Designing a minibinder against a Cronobacter sakazakii DUF551 protein

The surface this binder covers is a patchwork of loops, strands and a short stretch of helix, where aromatic rings sit among acidic and small polar side chains. It belongs to a DUF551 domain-containing protein from Cronobacter sakazakii, and the sequence used here may be just one domain of that protein.

Target sequence: MEWIKCSERMPPDETPVLVNFNGEPRIGEIRWDHPTNEESYQSFRYWDCPYNDGQSWEVFDITHWMPLPAMPAE

The 76-residue starting binder: GISPEAMPLIERFYDAALREVPASEKHARIFYRNLLTIARENPGRSPEEIAALLREEAKRFVRMIRHLAHLRRRAQ

The two are predicted to dock like this:
Amino acid sequence: MEWIKCSERMPPDETPVLVNFNGEPRIGEIRWDHPTNEESYQSFRYWDCPYNDGQSWEVFDITHWMPLPAMPAE
Amino acid sequence: GISPEAMPLIERFYDAALREVPASEKHARIFYRNLLTIARENPGRSPEEIAALLREEAKRFVRMIRHLAHLRRRAQ
Repeated sequence: MEWIKCSERMPPDETPVLVNFNGEPRIGEIRWDHPTNEESYQSFRYWDCPYNDGQSWEVFDITHWMPLPAMPAE
Repeated sequence: GISPEAMPLIERFYDAALREVPASEKHARIFYRNLLTIARENPGRSPEEIAALLREEAKRFVRMIRHLAHLRRRAQ
């Protein structure tokens, strides 16, 4: 497996993947933030951590991702 | 109307979010209005369901404030 540059292609939305955050692996999902009131602010992309509620990262702080490995055969 | 049980939840999520991020008075006012709107538009929901909706709005608010701060840093 090898790291994929976010600049070349992004993972599918709402799909857990491995990301590099400051040299550390994390699990993240690329998502859209849409305002409740459409006139409040413009929608933007962000990385969500599915295992730490409220934890997110800015799109530009993560440069590479990789699909999660398949679970081992039982 | 807003149920009596929803007001303490609104205040709790409002205060918690504003402790977490520095927001302008304008953004704080819009956020509070959005919390009230959520409670007003969901009158048949349990307090637990209302709390979940308010929590999601608070998370959006925190993300938005941090995103705006990020954009300001990149523009300088």

The binder meets the target mainly through its third helix, whose arginines, lysine and histidines face the target's acids and rings. Every structure and binding effect described here comes from computation, and none has been measured. In each round, a script makes one or more swaps in the parent sequence, meaning the best design so far. Swaps always refer to the binder.

Round 1. T37I replaces Thr37, a residue in the binder's second helix with no lasting contact to the target. The prediction for T37I: a much worse binder. The variant has no reliable placement on the target and is dropped. The contacts don't explain this, though losing a hydroxyl and adding bulk could disturb the binder's own structure.

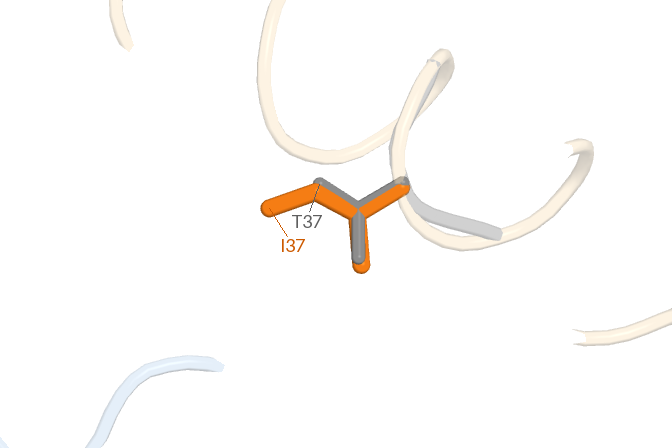
T37I, laid onto the parent's pose with no target residue near enough to draw, in the colours used for all close-ups: old side chain gray, new one orange, target residues blue. Each close-up shows one of several predicted models, with close polar atoms joined by dashes; the text goes by what most predictions agree on, which may be fewer bonds.

Round 2. N34D, R60K and H70R go in together. Asn34, in the binder's second helix, grazes the target's Asn37. In the third helix, Arg60 hydrogen-bonds to the target's Thr36, and His70 rests against the target's Glu58 and Phe60. With these swaps, the binder is expected to bind far less tightly. No dependable complex emerges, so there are no new contacts to read and no way to single out a swap. The parent stays.

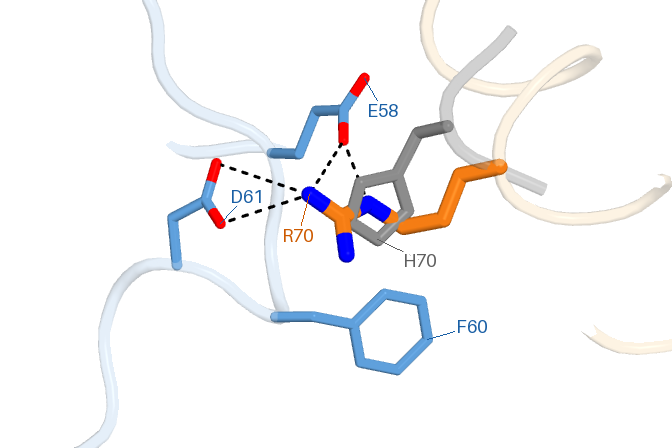
H70R beside the target's Glu58, Phe60 and Asp61.

Round 3. N34D and R60K are tried as a pair, again changing the binder residues that meet the target's Asn37 and Thr36. This variant is predicted to show much weaker binding than the parent sequence. Its position on the target is again uncertain, and it is discarded. H70R is therefore not needed for the previous loss. Both remaining swaps border the same target loop and may unsettle the fit there, but their effects can't be separated.

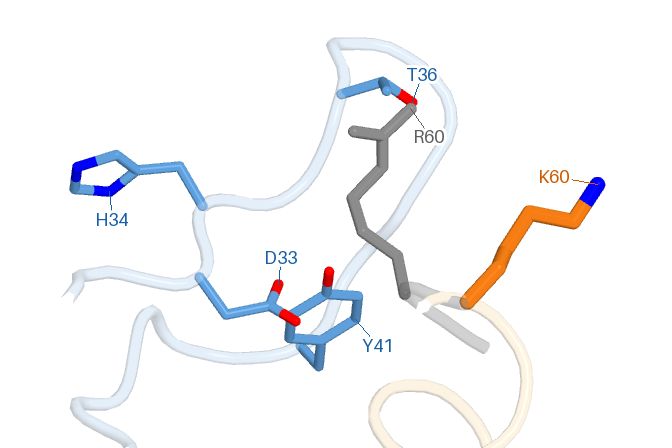
R60K with the target's Asp33, His34, Thr36 and Tyr41.

Round 4. R33L changes the binder's Arg33, a second-helix residue that only brushes the target's Asn37. Once it carries R33L, the binder is predicted to hold the target far more loosely. The model finds no convincing way to dock it, and the swap is dropped. So light a contact hardly explains the loss. Perhaps a positive, polar side chain suits the approach to this acidic target better than a greasy one.

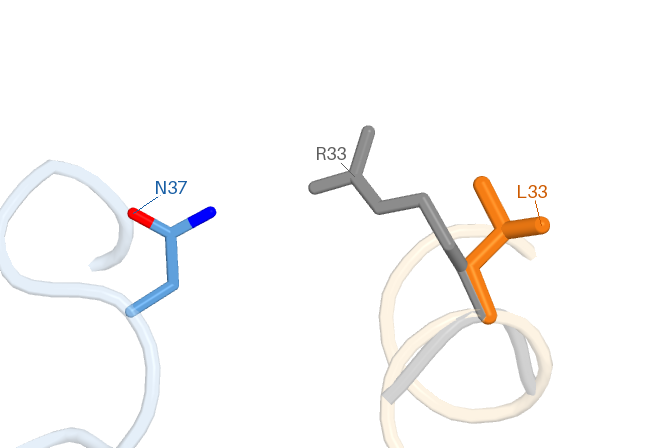
R33L, laid onto the parent's pose, near the target's Asn37.

Round 5. M7Q joins N34D and R60K. The binder's Met7 lies in the first helix and makes no regular contact with the target, while Asn34 and Arg60 meet the target's Asn37 and Thr36 as before. The modelled complex is much weaker than the parent's. Its arrangement is unresolved, and the starting design remains the parent. A polar glutamine at position 7 evidently doesn't rescue the pair, and its own effect is unknown.

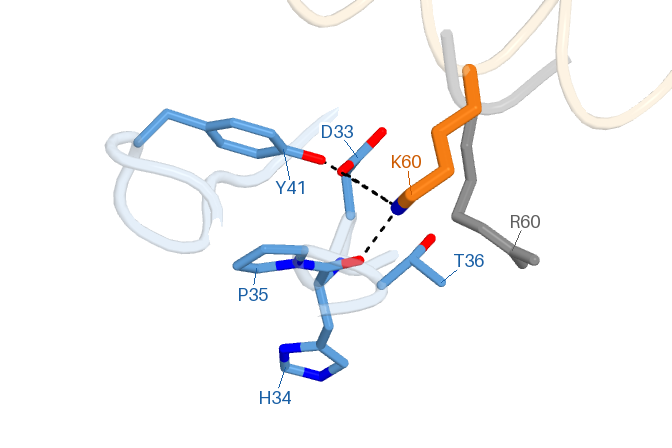
R60K among the target's Asp33, His34, Pro35, Thr36 and Tyr41.

Round 6. R60K, M64Y and H70R all fall in the binder's third helix. Arg60 hydrogen-bonds to the target's Thr36, Met64 lies against its Tyr41, and His70 touches its Glu58 and Phe60. The prediction for this trio: a better binder, which becomes the parent sequence. Lys60 now hydrogen-bonds to the backbone of the target's His34 and leans on Pro35. Tyr64 reaches both Tyr41 and Phe44 on the target, and Arg70 stays against Glu58 while forming a salt bridge with Asp61. The binder's Arg63 also shifts, trading the target's Ser56 for Phe44.

A broad ring plausibly covers the aromatic patch better than methionine does, and arginine brings a more dependable positive charge than histidine. No swap can take the credit alone. Still, R60K and H70R were both present in round 2, so their fate appears to depend on what accompanies them.

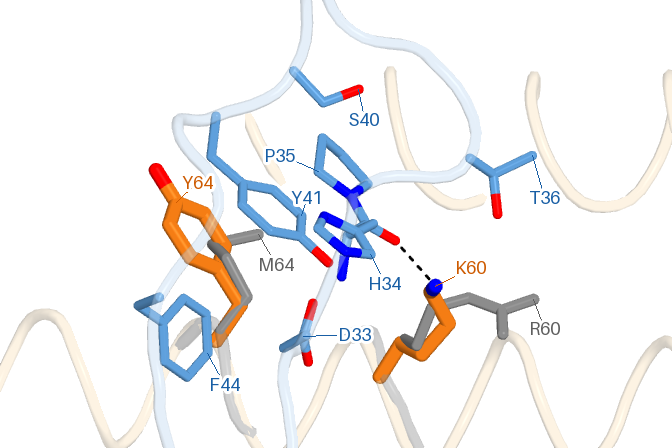
R60K and M64Y with target residues including His34, Pro35, Thr36, Tyr41 and Phe44.

Round 7. Y64L replaces the binder's Tyr64, which sits against the target's Tyr41 and Phe44. With Y64L, the binder is expected to bind much less tightly. It loses any well-defined pose, and Tyr64 is retained. Being hydrophobic seems not to be enough here: leucine is short and branched, and probably can't span both rings as tyrosine does.

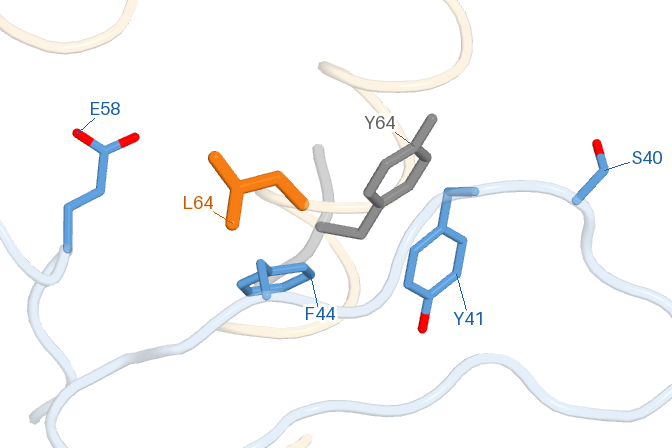
Y64L beside the target's Ser40, Tyr41, Phe44 and Glu58.

Round 8. R74Q alters Arg74, near the end of the binder's third helix, where it lies against the target's Phe60. The R74Q variant is expected to bind about as well as the parent sequence. Gln74 touches the same ring, which suggests that this contact needs a reasonably long side chain more than it needs a charge. With nothing gained, Arg74 stays.

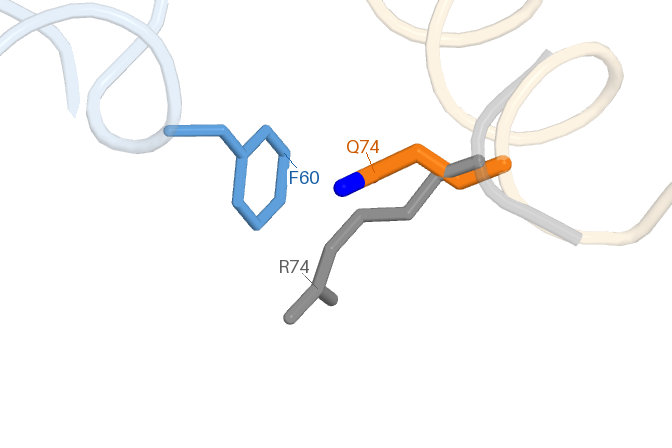
R74Q next to the target's Phe60.

Round 9. R55N and Y64F arrive together. The binder's Arg55 forms a salt bridge with the target's Asp53, and Tyr64 contacts the target's Tyr41 and Phe44. With both swaps in place, the binder is predicted to grip far more loosely, so neither is kept. Asn55 only skims Asp53, whereas Phe64 still meets both rings and the binder's Arg63 regains the target's Ser56. The broken salt bridge is the more visible suspect, but the missing tyrosine hydroxyl could matter too.

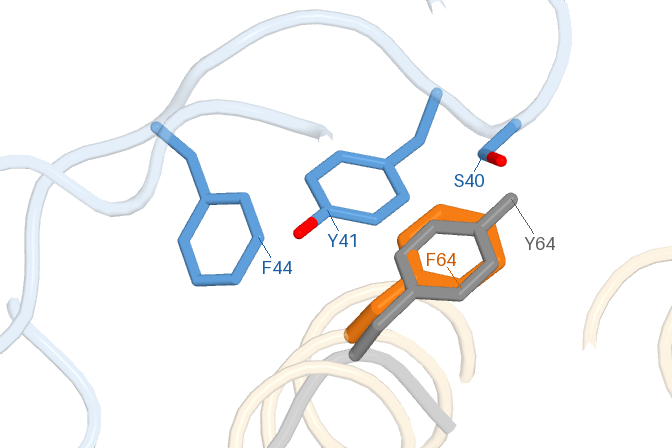
Y64F with the target's Ser40, Tyr41 and Phe44.

Round 10. K60L replaces the binder's Lys60, which hydrogen-bonds to the backbone of the target's His34 and rests on Pro35. The K60L complex is computed to be far weaker than the parent's. No trustworthy binding mode appears, and lysine stays. Arginine and lysine have each donated a hydrogen bond to this target loop, and leucine's side chain cannot. The position likely wants a long, positively charged donor.

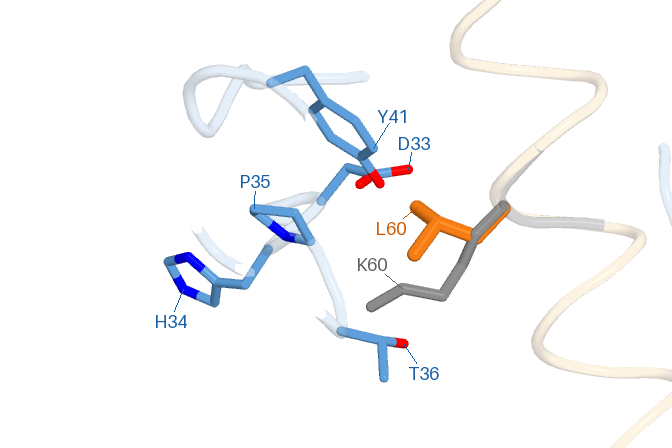
K60L, laid onto the parent's pose, near the target's Asp33, His34, Pro35, Thr36 and Tyr41.

Round 11. R63F changes Arg63, in the middle of the binder's contact face, which forms a salt bridge with the target's Asp33 and lies against its Phe44 and Tyr46. The prediction for R63F: a far worse binder. The model can't place it with any assurance, and the swap is dropped. Phenylalanine might look a natural partner for those rings, but arginine can lie against them and pair with the acid as well. That double role is probably what is lost.

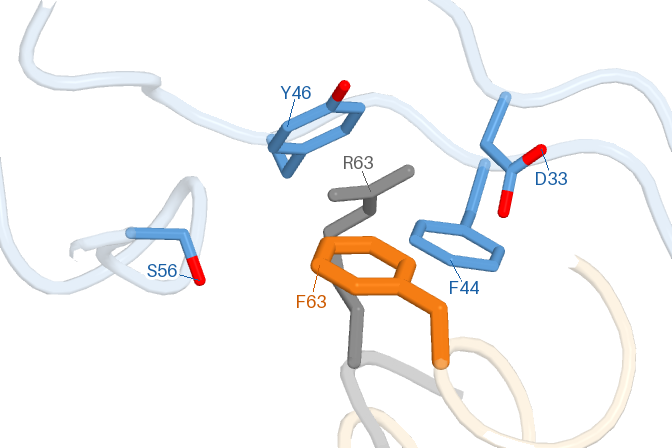
R63F among the target's Asp33, Phe44, Tyr46 and Ser56.

Round 12. R55A, K59Y and R63A change successive turns of the binder's third helix. Arg55 and Lys59 both form salt bridges with the target's Asp53, while Arg63 pairs with its Asp33 and touches its Phe44 and Tyr46. With these swaps, the binder is expected to bind far less tightly. It has no settled position on the target and is discarded. Stripping positive charge from opposite those aspartates is the likely cause, though each swap's share is unknown.

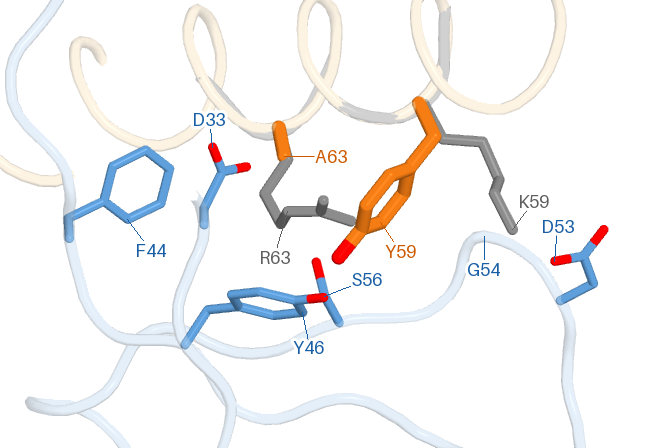
R63A and K59Y, laid onto the parent's pose, with target residues including Asp33, Phe44, Tyr46 and Asp53.

Round 13. F61H and R73E replace Phe61 and Arg73, third-helix residues of the binder that make no persistent contact with the target. This variant is predicted to show stronger binding than the parent sequence, and both swaps are carried forward. Neither His61 nor Glu73 engages the target, so the contacts offer no explanation. An indirect effect on how the helix folds or sits is possible, from either swap or both.

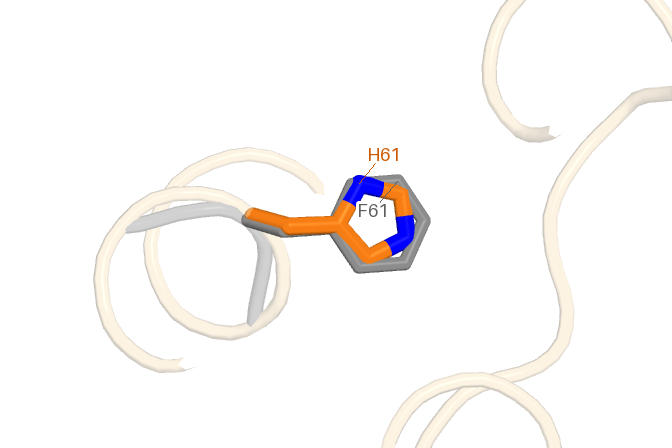
F61H, with no target residue close enough to be drawn.

Round 14. N34D is now tried alone. In the current parent, the binder's Asn34 hydrogen-bonds to the target's Ser40. Once it carries N34D, the binder is predicted to hold the target more tightly, and the variant becomes the parent. Asp34 keeps the bond to Ser40, and the binder's neighbouring Arg33 now bonds to that serine too. A carboxylate is a good hydrogen-bond acceptor and may also help orient the arginine.

The same swap was part of the losing variants in rounds 2, 3 and 5, when position 34 only grazed the target. Its benefit seems to depend on the intervening changes, which leave it within reach of Ser40.

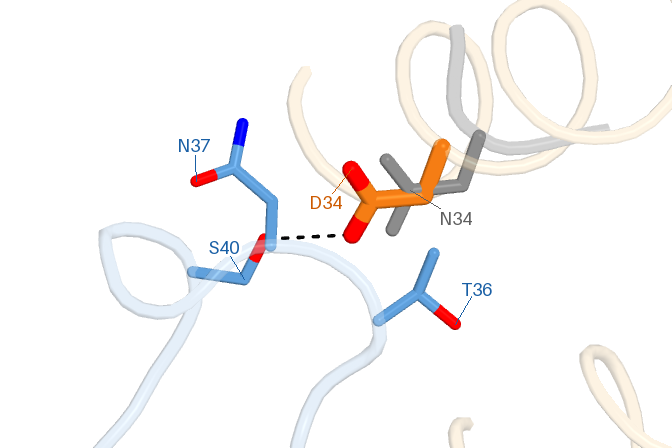
N34D with the target's Thr36, Asn37 and Ser40.

Round 15. R70S shortens the binder's Arg70, which in this parent lies against the target's Glu58 and Phe60 and forms a salt bridge with its Asp61. The modelled R70S complex is much weaker than the parent's. Its geometry is left in doubt, and arginine stays. Serine is probably too small to cover this patch, as histidine and arginine both do, and it has no charge to offer Asp61.

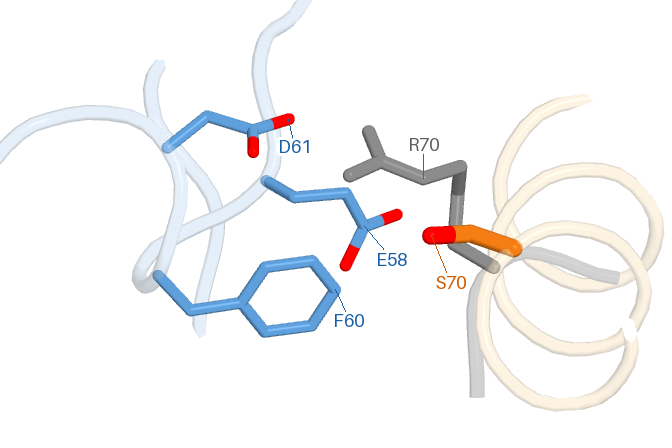
R70S, laid onto the parent's pose, near the target's Glu58, Phe60 and Asp61.

Round 16. H67Y replaces the binder's His67, which touches the target's Phe44 and Glu58 and hydrogen-bonds to that glutamate. The prediction for H67Y: a much worse binder, so the swap is not kept. Tyr67 still meets Phe44 but loses Glu58, which forms a salt bridge with the binder's Arg70 instead. Histidine's compact ring apparently fits against the phenylalanine while bonding to the acid, an arrangement the longer tyrosine fails to reproduce.

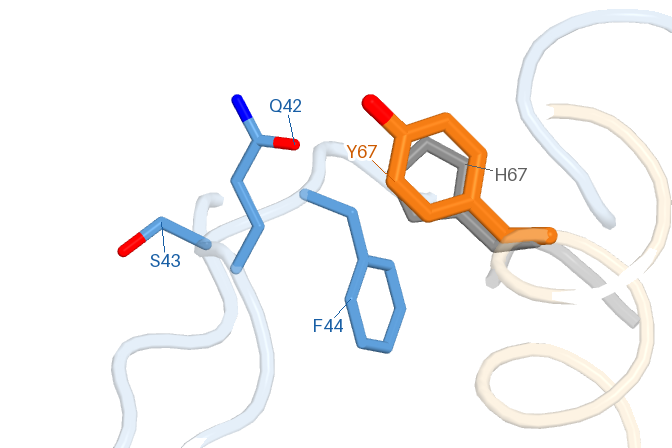
H67Y, with the old binder laid onto the new pose, beside the target's Gln42, Ser43 and Phe44.

The best design overall comes from round 14 and carries N34D, R60K, F61H, M64Y, H70R and R73E. It is predicted to bind far better than the starting design, and its interface is modelled with confidence.

Final sequence: GISPEAMPLIERFYDAALREVPASEKHARIFYRDLLTIARENPGRSPEEIAALLREEAKKHVRYIRHLARLRERAQ

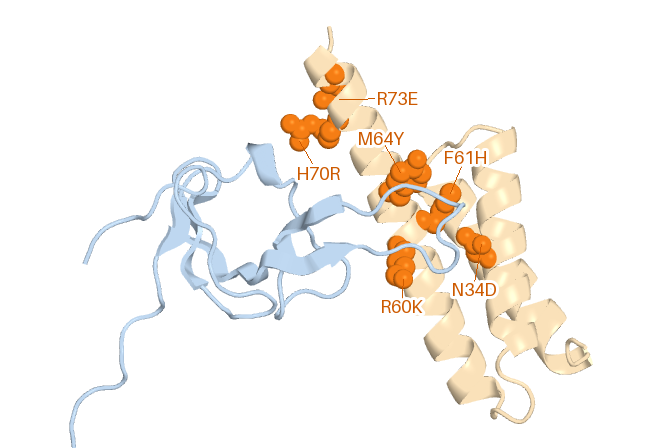
The whole final complex, with the target in pale blue, the binder in pale orange and the side chains that differ from the start as orange spheres.

For this target, the predictions favor a helix that lines up positive charges with its acids: the binder's Arg55 and Lys59 opposite Asp53, Arg63 opposite Asp33, and Arg70 opposite Asp61. Between these, they favor tyrosine at binder position 64 to span the target's Tyr41 and Phe44, and histidine at 67 to touch Phe44 while bonding to Glu58. Binder position 74 is more forgiving, with arginine or glutamine both serving against the target's Phe60.

The target's loop from His34 to Ser40 appears to want hydrogen-bonding partners. In the final model, the binder's Lys60 bonds to the His34 backbone and Glu57 to Thr36. Its Arg33 and Asp34 bond to Ser40, with Ile30 resting alongside, although aspartate at 34 is favored only with the third-helix changes already in place.

The predictions argue against hydrophobic replacements for the binder's basic residues at 33, 60 and 63, and against giving up its salt bridges to the target's Asp53. They also disfavor leucine at binder position 64, tyrosine at 67 and serine at 70. Even positions off the interface deserve care, since the computed results favor keeping the binder's Thr37 and taking His61 and Glu73 together.